An exposed β-strand poses a mixed chemical problem: its backbone needs hydrogen-bond partners, while the greasy side chains around it need covering without stranding nearby charges. The site on this bacterial acyl-CoA thioester hydrolase offered such a strand, beside a helical surface bearing aromatic, aliphatic and acidic groups.

Target sequence: MGEKYKFYTPVRVRYADTDAQGHVFFSNYLIYFDQGLTDYLKAVDYSYDKLLQDGIDFFYVDAQCSYKGSARFDEVLNVHTRLTHIGNTSFTFQFAIYKAETDEFIASGRITAVAVSVETRRPVPVPEGLRRAVEVYEGEPLPA

Starting binder, a 77-residue minibinder: MELTIRLEPNSPDRATAHAERGGQEFEVTYTRRTENGKPEYTVSIRLKDPENPSSVSELLLEVMRRATAAAEEVLDQ

Co-folded model of the target and the binder:
């Protein structure tokens, strides 16, 4: 289940996350991915705040969500997150969501972000510090 | 800013939506299929010109949500 993931964020499904049938709106899986990647960056010790201190922001340019299970109000989901690729100005996170109680697979996905200068708002290289922090946390090198 | 969505249903199980807001263009693909007798859904979104980024991130999730809903409605008819 988590053989490629060391990190997860538990998230409790709230009523506002669900449709009239009690199922999570699929778009909320993307919000869960966003929570997961934010927490992942903290866990590898290169948080969003640290990026901003370095004059770097990022925004999403690509996202994908595949889902086949469903989650319901008040269930806890384990949102697994890993940064899997760093290009020149882009970086990509992979995700997998399981129900905490049953280990039922619910969804998977990815988000690709582009690093930008806070000052100029133009793409900039991903900081080498982020690559190093991820490689230390994961215990293996990232592909170029 | 007004979000414009144009749909191109390509098959019974696939639709492509083209969305635009504030000069930013997005492509959303909705696919559904049956694997081992169970449905599986895949939704993807990309910014068509990622080399010219601007304040697009706050819109990506909303664009994906609205385009997917429109695609589901068309394919379920």
């Amino acid at each position: 289940m988590g053989e490629k993931y060391k990190f997860y964020t538990p998230v409790r499904v709230r009523y506002a996350d669900t449709d009239a049938q009690g199922h999570v709106f699929f778009s909320n899986y993307l919000i869960y991915f966003d929570q997961g990647l934010t927490d992942y960056l903290k866990a590898v010790d290169y948080s969003y705040d640290k990026l901003l201190q370095d004059g770097i922001d990022f925004f999403y340019v690509d996202a994908q969500c595949s889902y086949k299970g469903s989650a319901r109000f008040d269930e806890v989901l384990n949102v697994h997150t890993r940064l899997t690729h760093i290009g020149n100005t882009s970086f990509t996170f992979q995700f997998a969501i399981y129900k905490a109680e049953t280990d039922e697979f619910i969804a998977s996905g990815r988000i690709t972000a582009v690093a930008v200068s806070v000052e100029t708002r133009r793409p900039v290289p991903v900081p080498e510090g982020l690559r190093r922090a991820v490689e230390v946390y994961e215990g293996e090198p990232l592909p170029a | 800013m007004e979000l414009t969505i144009r749909l191109e249903p390509n098959s019974p199980d696939r639709a492509t939506a083209h969305a635009e807001r504030g000069g930013q263009e997005f492509e959303v693909t909705y696919t559904r299929r049956t694997e081992n007798g169970k449905p599986e859904y895949t939704v993807s979104i990309r910014l068509k010109d990622p080399e010219n980024p601007s304040s697009v991130s706050e819109l990506l999730l909303e664009v994906m949500r609205r385009a997917t809903a429109a695609a589901e409605e068309v394919l379920d008819q």

All structures and binding outcomes here were computed, and none came from an assay.

At the start, the binder's fourth strand paired with the target's, with backbone hydrogen bonds from binder Tyr41, Val43, Ile45 and Leu47 to target Tyr67, Cys65, Ala63 and Val61, respectively. The following loop reached target Phe59 and Pro123, and the binder's helix lay over target Phe26, Ser27, Leu30, Tyr60 and Val61.

## Variant 1: E51H

Judged against the starting design, the E51H variant's predicted hold on the target was neither firmer nor looser. Glu51, in the binder's loop, had only grazed target Pro123, and histidine made no lasting contact. The position probably lay too far out for its charge to matter. The starting design was kept.

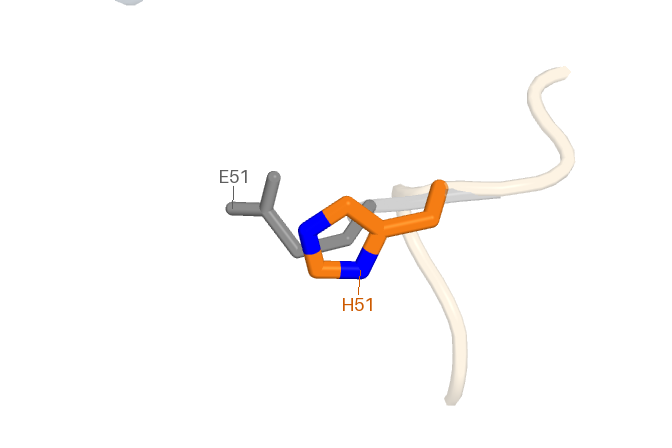
E51H, with no target residue near enough to draw; close-ups show the old side chain in gray, the new one in orange and target residues in blue. Only one of the repeated predictions is pictured each time, with dashes for its possible hydrogen bonds; only those that persist from model to model count as bonds in the text.

## Variant 2: S55L and L60F

The complex with the binder bearing S55L and L60F was predicted to be tighter than with the starting design. In the binder's helix, Leu60 had rested on target Tyr60 and Val61, and phenylalanine extended that coverage to Asp62 and Ala63. In the loop, Leu55 brushed target Phe59, where serine had made no steady contact. Binder Pro53 also gained target Val114, and binder Leu61 gained target Asp34 and Tyr60.

The broad ring plausibly covered the strand more fully, although this pair alone could not apportion the credit. Both changes were carried forward in the best design so far.

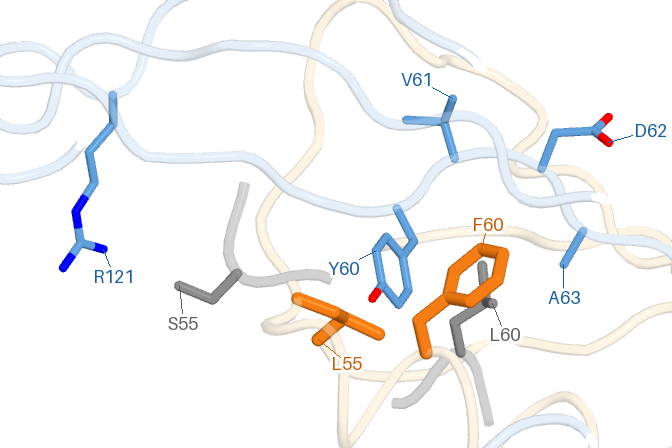
L60F and S55L, with target Tyr60, Val61, Asp62, Ala63 and Arg121.

## Variant 3: P53Q and S57W

With P53Q and S57W, predicted binding came out worse than for the best design so far. Gln53 in the binder's loop kept proline's contact with target Phe59 and hydrogen-bonded to the backbone of Arg121, but left Val114. In the helix, Trp57 reached target Leu30 and Asp34 as well as serine's partner, Tyr60, while binder Leu61 lost Asp34 and Tyr60. The indole may have displaced its neighbour, or the loop may have missed proline's rigidity. Neither change was kept.

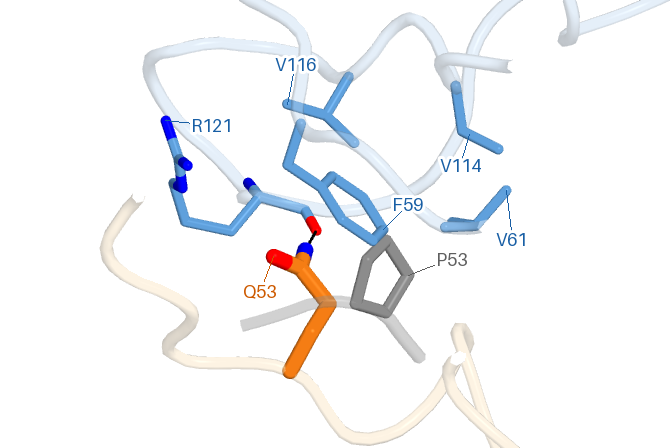
P53Q, with target Phe59, Val61, Val114, Val116 and Arg121.

## Variant 4: R46I

The bottom line on R46I was poorer predicted binding. At this position in the binder's strand, arginine and isoleucine both only skimmed target Val61 and Asp62. Elsewhere, the binder's Ser44, Pro53 and Leu61 lost target Gln64, Val114 and Asp34, respectively. The direct contacts explained little, though a positive charge near Asp62 may have helped without a steady salt bridge. Arg46 stayed.

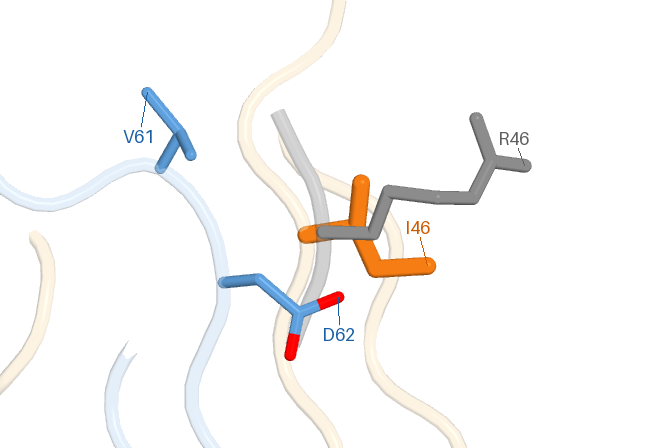
R46I, with target Val61 and Asp62.

## Variant 5: F60E and R65H

In this binder, F60E with R65H reduced predicted binding. Both sat in the helix. Glu60 gave up the ring's spread along the target strand and barely reached target Tyr60, whereas His65 rested on target Ser27 as arginine had. A carboxylate is costly to bury against nonpolar groups, especially near target Asp62, so F60E was the likelier cause. The pair was dropped.

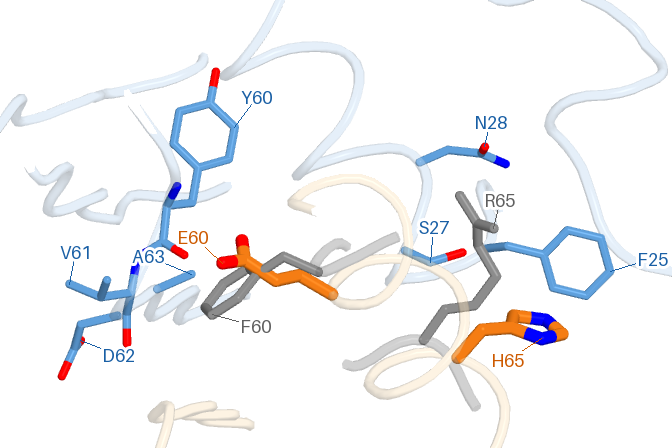
F60E and R65H, with target residues including Ser27, Tyr60, Val61, Asp62 and Ala63.

## Variant 6: S44T and L47I

Against the best design so far, the S44T and L47I variant had a looser predicted hold. Both strand residues kept their partners: Thr44 lay on target Gln64, and Ile47 retained its packing and backbone bond with target Val61 while adding Phe59. However, binder Pro50, Pro53 and Met64 lost target Val61, Val114 and Ala63, respectively. Branching close to the backbone usually suits strands, but here it may have nudged the neighbouring loop and helix. Neither change was retained.

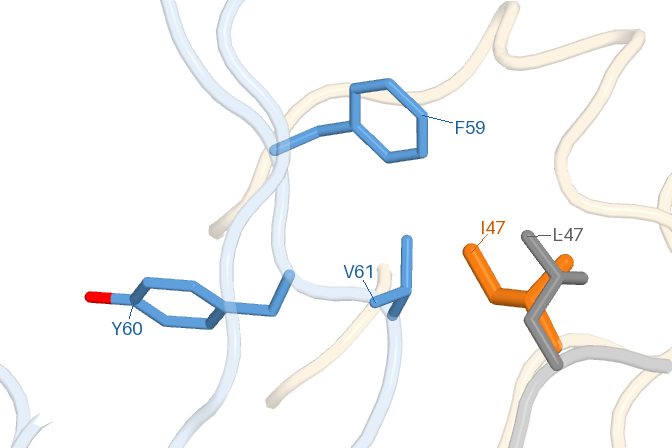
L47I, with target Phe59, Tyr60 and Val61.

## Variant 7: L47M and F60D

The complex carrying L47M and F60D was modelled as looser than that of the best design so far. Met47 preserved leucine's packing and backbone bond with target Val61, but Asp60 in the helix held none of phenylalanine's contacts. The binder shifted on the target, with its Val43 leaving target Phe26 and its Pro53 leaving Phe59. A short, charged side chain probably left the nonpolar patch uncovered, though methionine's share was unresolved. Both were discarded.

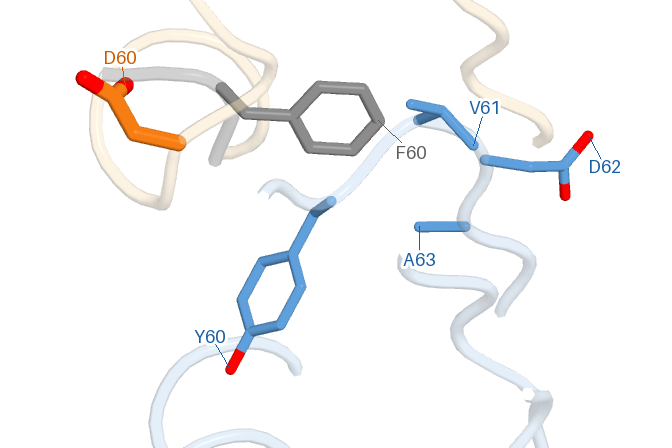
F60D, with target Tyr60, Val61, Asp62 and Ala63.

## Variant 8: R46E and F60H

For R46E with F60H, the prediction was far worse than for the best design so far. Glu46 placed a negative charge close to target Asp62, where the binder's strand had offered a positive one. His60 still met target Tyr60 and Val61 but fell short of Asp62 and Ala63, and binder Ile45 also lost its packing on Ala63. Repulsion and a smaller, more polar ring may both have contributed. The pair was rejected.

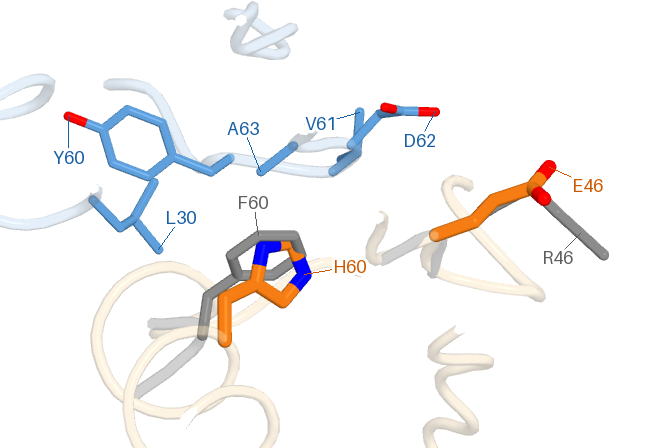
F60H and R46E, with target Leu30, Tyr60, Val61, Asp62 and Ala63.

## Variant 9: T42S and F60H

T42S with F60H gave much poorer predicted binding. Thr42 in the binder's strand had packed against target Gln64 and hydrogen-bonded to Ser66; serine, lacking the methyl group, made only glancing contacts. His60 this time lay on target Phe59, away from phenylalanine's patch. A new hydrogen bond from binder Arg65 to target Asn28 did not compensate. Two large losses sharing F60H cast suspicion on histidine, although it was never tried alone. Neither change was kept.

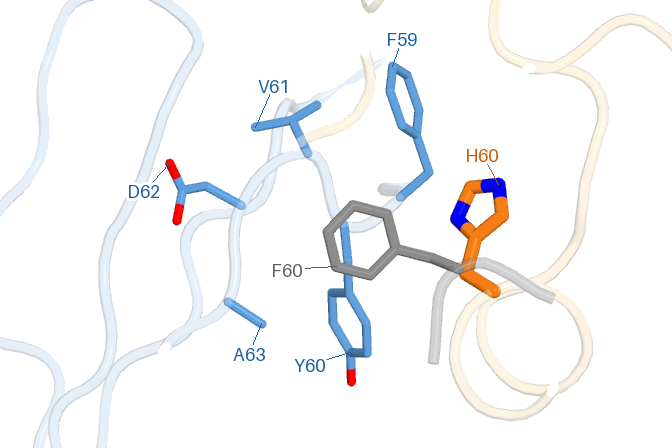
F60H, with target Phe59, Tyr60, Val61, Asp62 and Ala63.

## Variant 10: S54D

In this binder, S54D lowered predicted binding. Ser54 in the loop had lightly touched target Phe59, and aspartate found no stable partner. Binder Leu55 settled onto Phe59, while binder Pro53 and Met64 lost target Val114 and Ala63. So faint an original contact hardly explained the result, and the charge may have altered the loop's shape. Ser54 was retained.

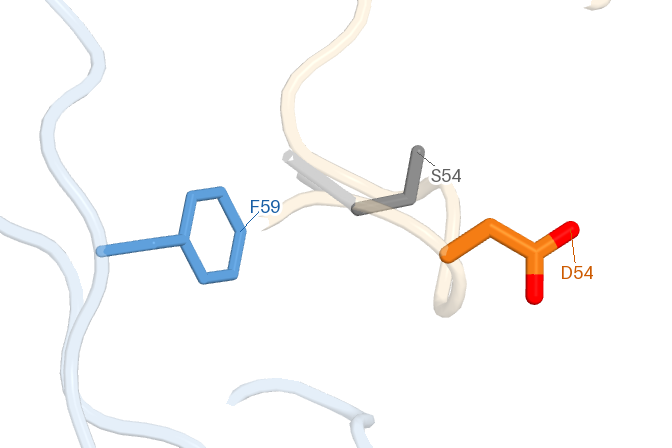
S54D, with target Phe59.

## Variant 11: V43L and R65K

Compared with the best design so far, the V43L and R65K variant's computed grip was looser. Leu43 kept the strand's backbone bond to target Cys65 but packed against Leu30 instead of Phe26. Lys65 in the helix only brushed target Ser27, Asn28 and Ile31, where arginine had rested on Ser27. Binder Thr68 also lost Phe26, while binder Tyr41 gained it. Compact valine may have fitted that ring better, but the changes were not separated. Both were dropped.

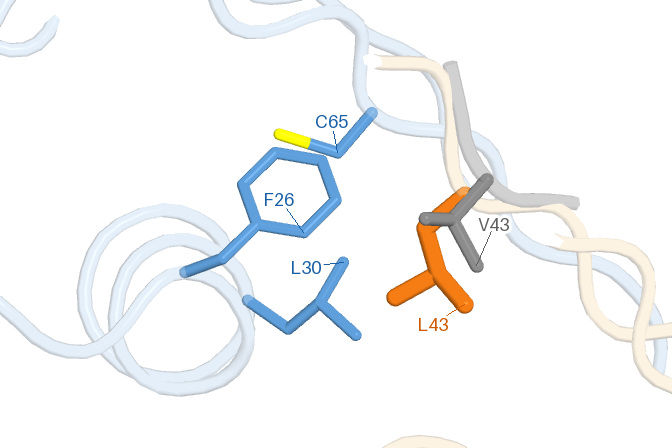
V43L, with target Phe26, Leu30 and Cys65.

## Variant 12: P50F and L61K

With P50F and L61K, the complex was expected to be looser than with the best design so far. Phe50 in the loop added target Phe59 and Val114 to proline's contact with Val61, while binder Pro53 lost Val114. Lys61 in the helix formed a salt bridge with target Asp34 but gave up leucine's packing on target Tyr60. The ion pair may not have repaid the lost nonpolar cover, or the loop may have needed its proline. Neither change went forward.

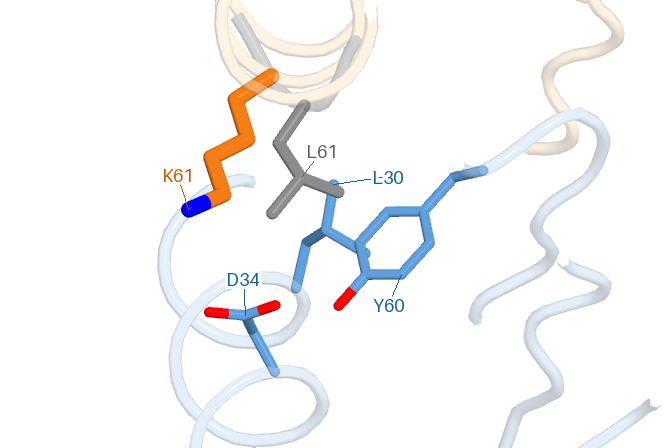
L61K, with target Leu30, Asp34 and Tyr60.

## Variant 13: F60L

F60L alone was predicted to bind worse than the best design so far. Back in the helix, leucine touched only target Tyr60, losing Val61, Asp62 and Ala63. The contacts that binder Pro53 and Leu61 had gained in variant 2 also disappeared. Because Leu55 was still present, this reversal isolated the value of binder Phe60 and suggested that ring size and shape mattered beyond hydrophobicity. Phe60 stayed.

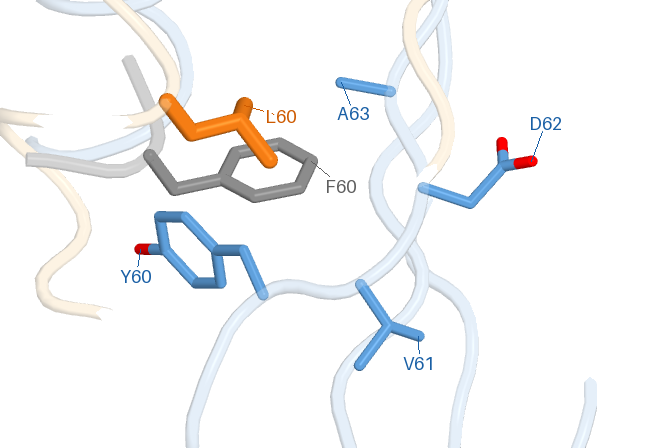
F60L, with target Tyr60, Val61, Asp62 and Ala63.

## Variant 14: S57N

The bottom line on S57N was greatly improved predicted binding. Ser57, at the start of the binder's helix, had simply rested on target Tyr60. Asparagine hydrogen-bonded to the backbone of target Phe58 and Tyr60 and packed against Phe59 and Tyr60, while binder Met64 gained target Gln64.

An amide can both donate and accept hydrogen bonds, much as a peptide group does. It probably satisfied target backbone that lay beyond the paired strands and out of serine's reach. S57N joined the best design so far.

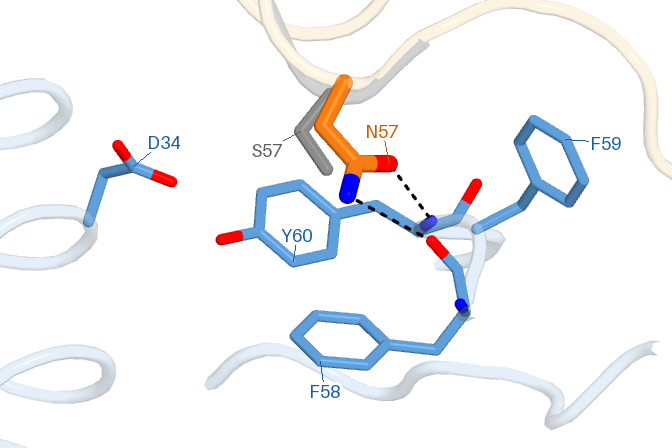
S57N, with target Asp34, Phe58, Phe59 and Tyr60.

## Variant 15: V43D and S54D

Together, V43D and S54D reduced predicted binding relative to the new best design. Asp43 kept the strand's backbone bond to target Cys65 but abandoned Phe26 to lie against Tyr67 and hydrogen-bond with it. Asp54 lost serine's light contacts with target Phe59 and Arg121, and binder Pro53 left target Val61 and Val114. Burying a carboxylate was probably costly, but S54D had already fared poorly alone, so V43D's share was uncertain. Both were discarded.

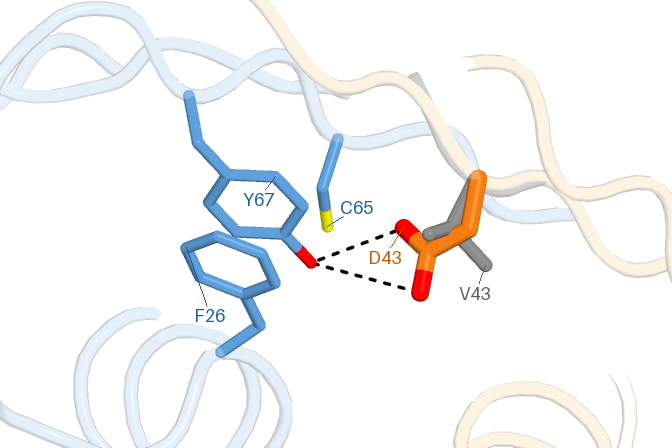
V43D, with target Phe26, Cys65 and Tyr67.

## Variant 16: L47Y

Judged against the best design so far, the L47Y variant's modelled hold was looser. Tyrosine kept the strand's packing and backbone bond with target Val61 and added Phe59. Binder Pro53, however, lost target Phe59, Val61 and Val114 and moved onto Arg121. The ring seemed to take space that the loop had been using. Leu47 was kept.

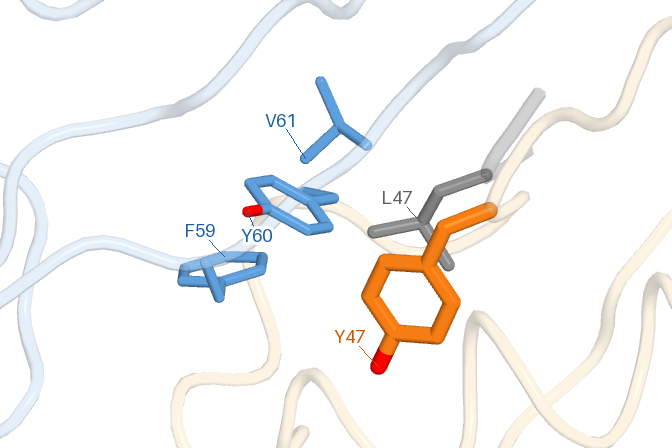
L47Y, with target Phe59, Tyr60 and Val61.

## Variant 17: L61F

The complex bearing L61F was predicted to be about as tight as that of the best design so far. From the helix, phenylalanine added target Leu30 and Ile111 to leucine's contacts with Asp34 and Tyr60. Meanwhile, binder Asn57 lost its packing on target Phe59, and binder Met64 left target Gln64. There was apparently room for a ring, with gains and losses roughly cancelling. Leu61 stayed.

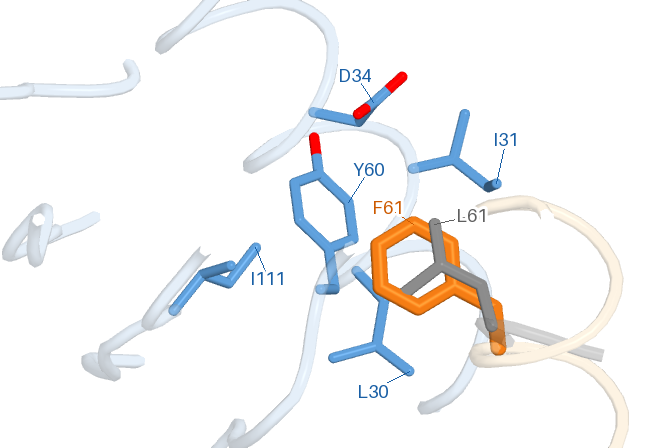
L61F, with target Leu30, Ile31, Asp34, Tyr60 and Ile111.

## Variant 18: V56E and N57Y

For V56E with N57Y, predicted binding was far worse than for the best design so far. Glu56 in the loop grazed target Phe59 just as valine had. Tyr57 lay against target Asp34 and Tyr60 but lost the amide's hydrogen bonds to the Phe58 and Tyr60 backbone, and binder Pro53 left target Val61 and Val114. Given variant 14, the missing bonds were the likeliest cause, though glutamate could have contributed. Neither change was kept.

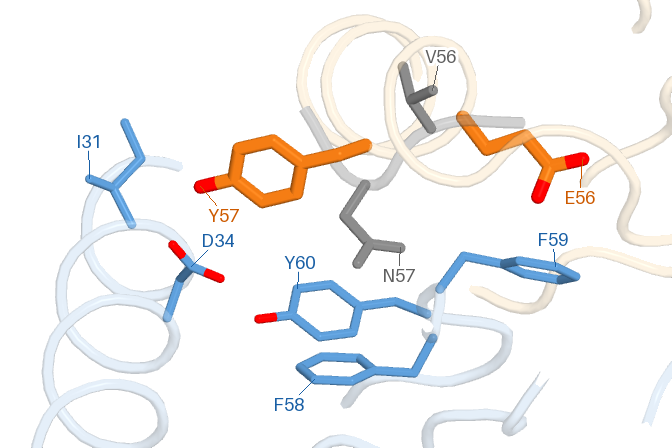
N57Y and V56E, with target Ile31, Asp34, Phe58, Phe59 and Tyr60.

## What the target asked of a binder

The best design overall was variant 14, carrying S55L, S57N and L60F. Its predicted binding was far better than the starting design's, and its interface was modelled with confidence.

Final sequence: MELTIRLEPNSPDRATAHAERGGQEFEVTYTRRTENGKPEYTVSIRLKDPENPSLVNELFLEVMRRATAAAEEVLDQ

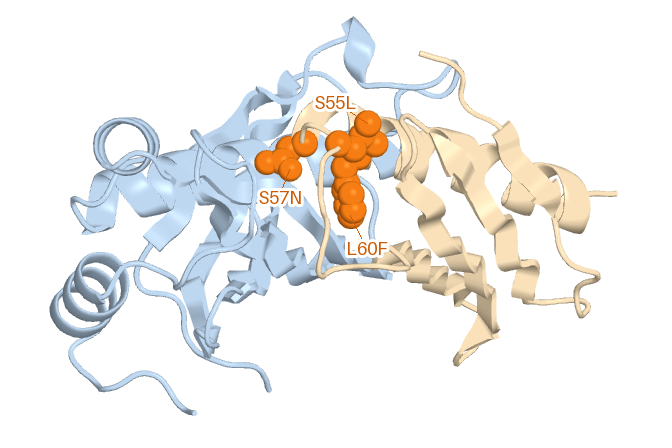
The whole final complex, with the target in pale blue, the binder in pale orange and side chains that differ from the start as orange spheres.

The predictions favored a binder strand paired through positions 41, 43, 45 and 47 with the target's backbone from Tyr67 to Val61. Two helix positions had the clearest side-chain preferences: asparagine at 57, bonding to the backbone of target Phe58 and Tyr60, and phenylalanine at 60, covering target Tyr60 through Ala63. Binder position 61 accepted leucine or phenylalanine against target Asp34 and Tyr60.

Along the binder's strand, the predictions favored arginine at 46 near target Asp62 and leucine at 47 against target Val61. Less certainly, since these were only changed in pairs, they favored Thr42 beside target Ser66, Val43 against target Phe26, and loop prolines at 50 and 53 over the patch formed by target Phe59, Val61 and Val114. Leu55 was carried along without separate evidence of benefit.

The predictions disfavored aspartate at binder position 54, tyrosine at 47 and leucine at 60. Variants with acids at 43, 46 or 60, histidine at 60 or large rings at 57 also lost ground, though always alongside another change. Added bulk often won a contact while a neighbour lost one, so the predictions favored side chains that fitted their patch and left the surrounding packing intact.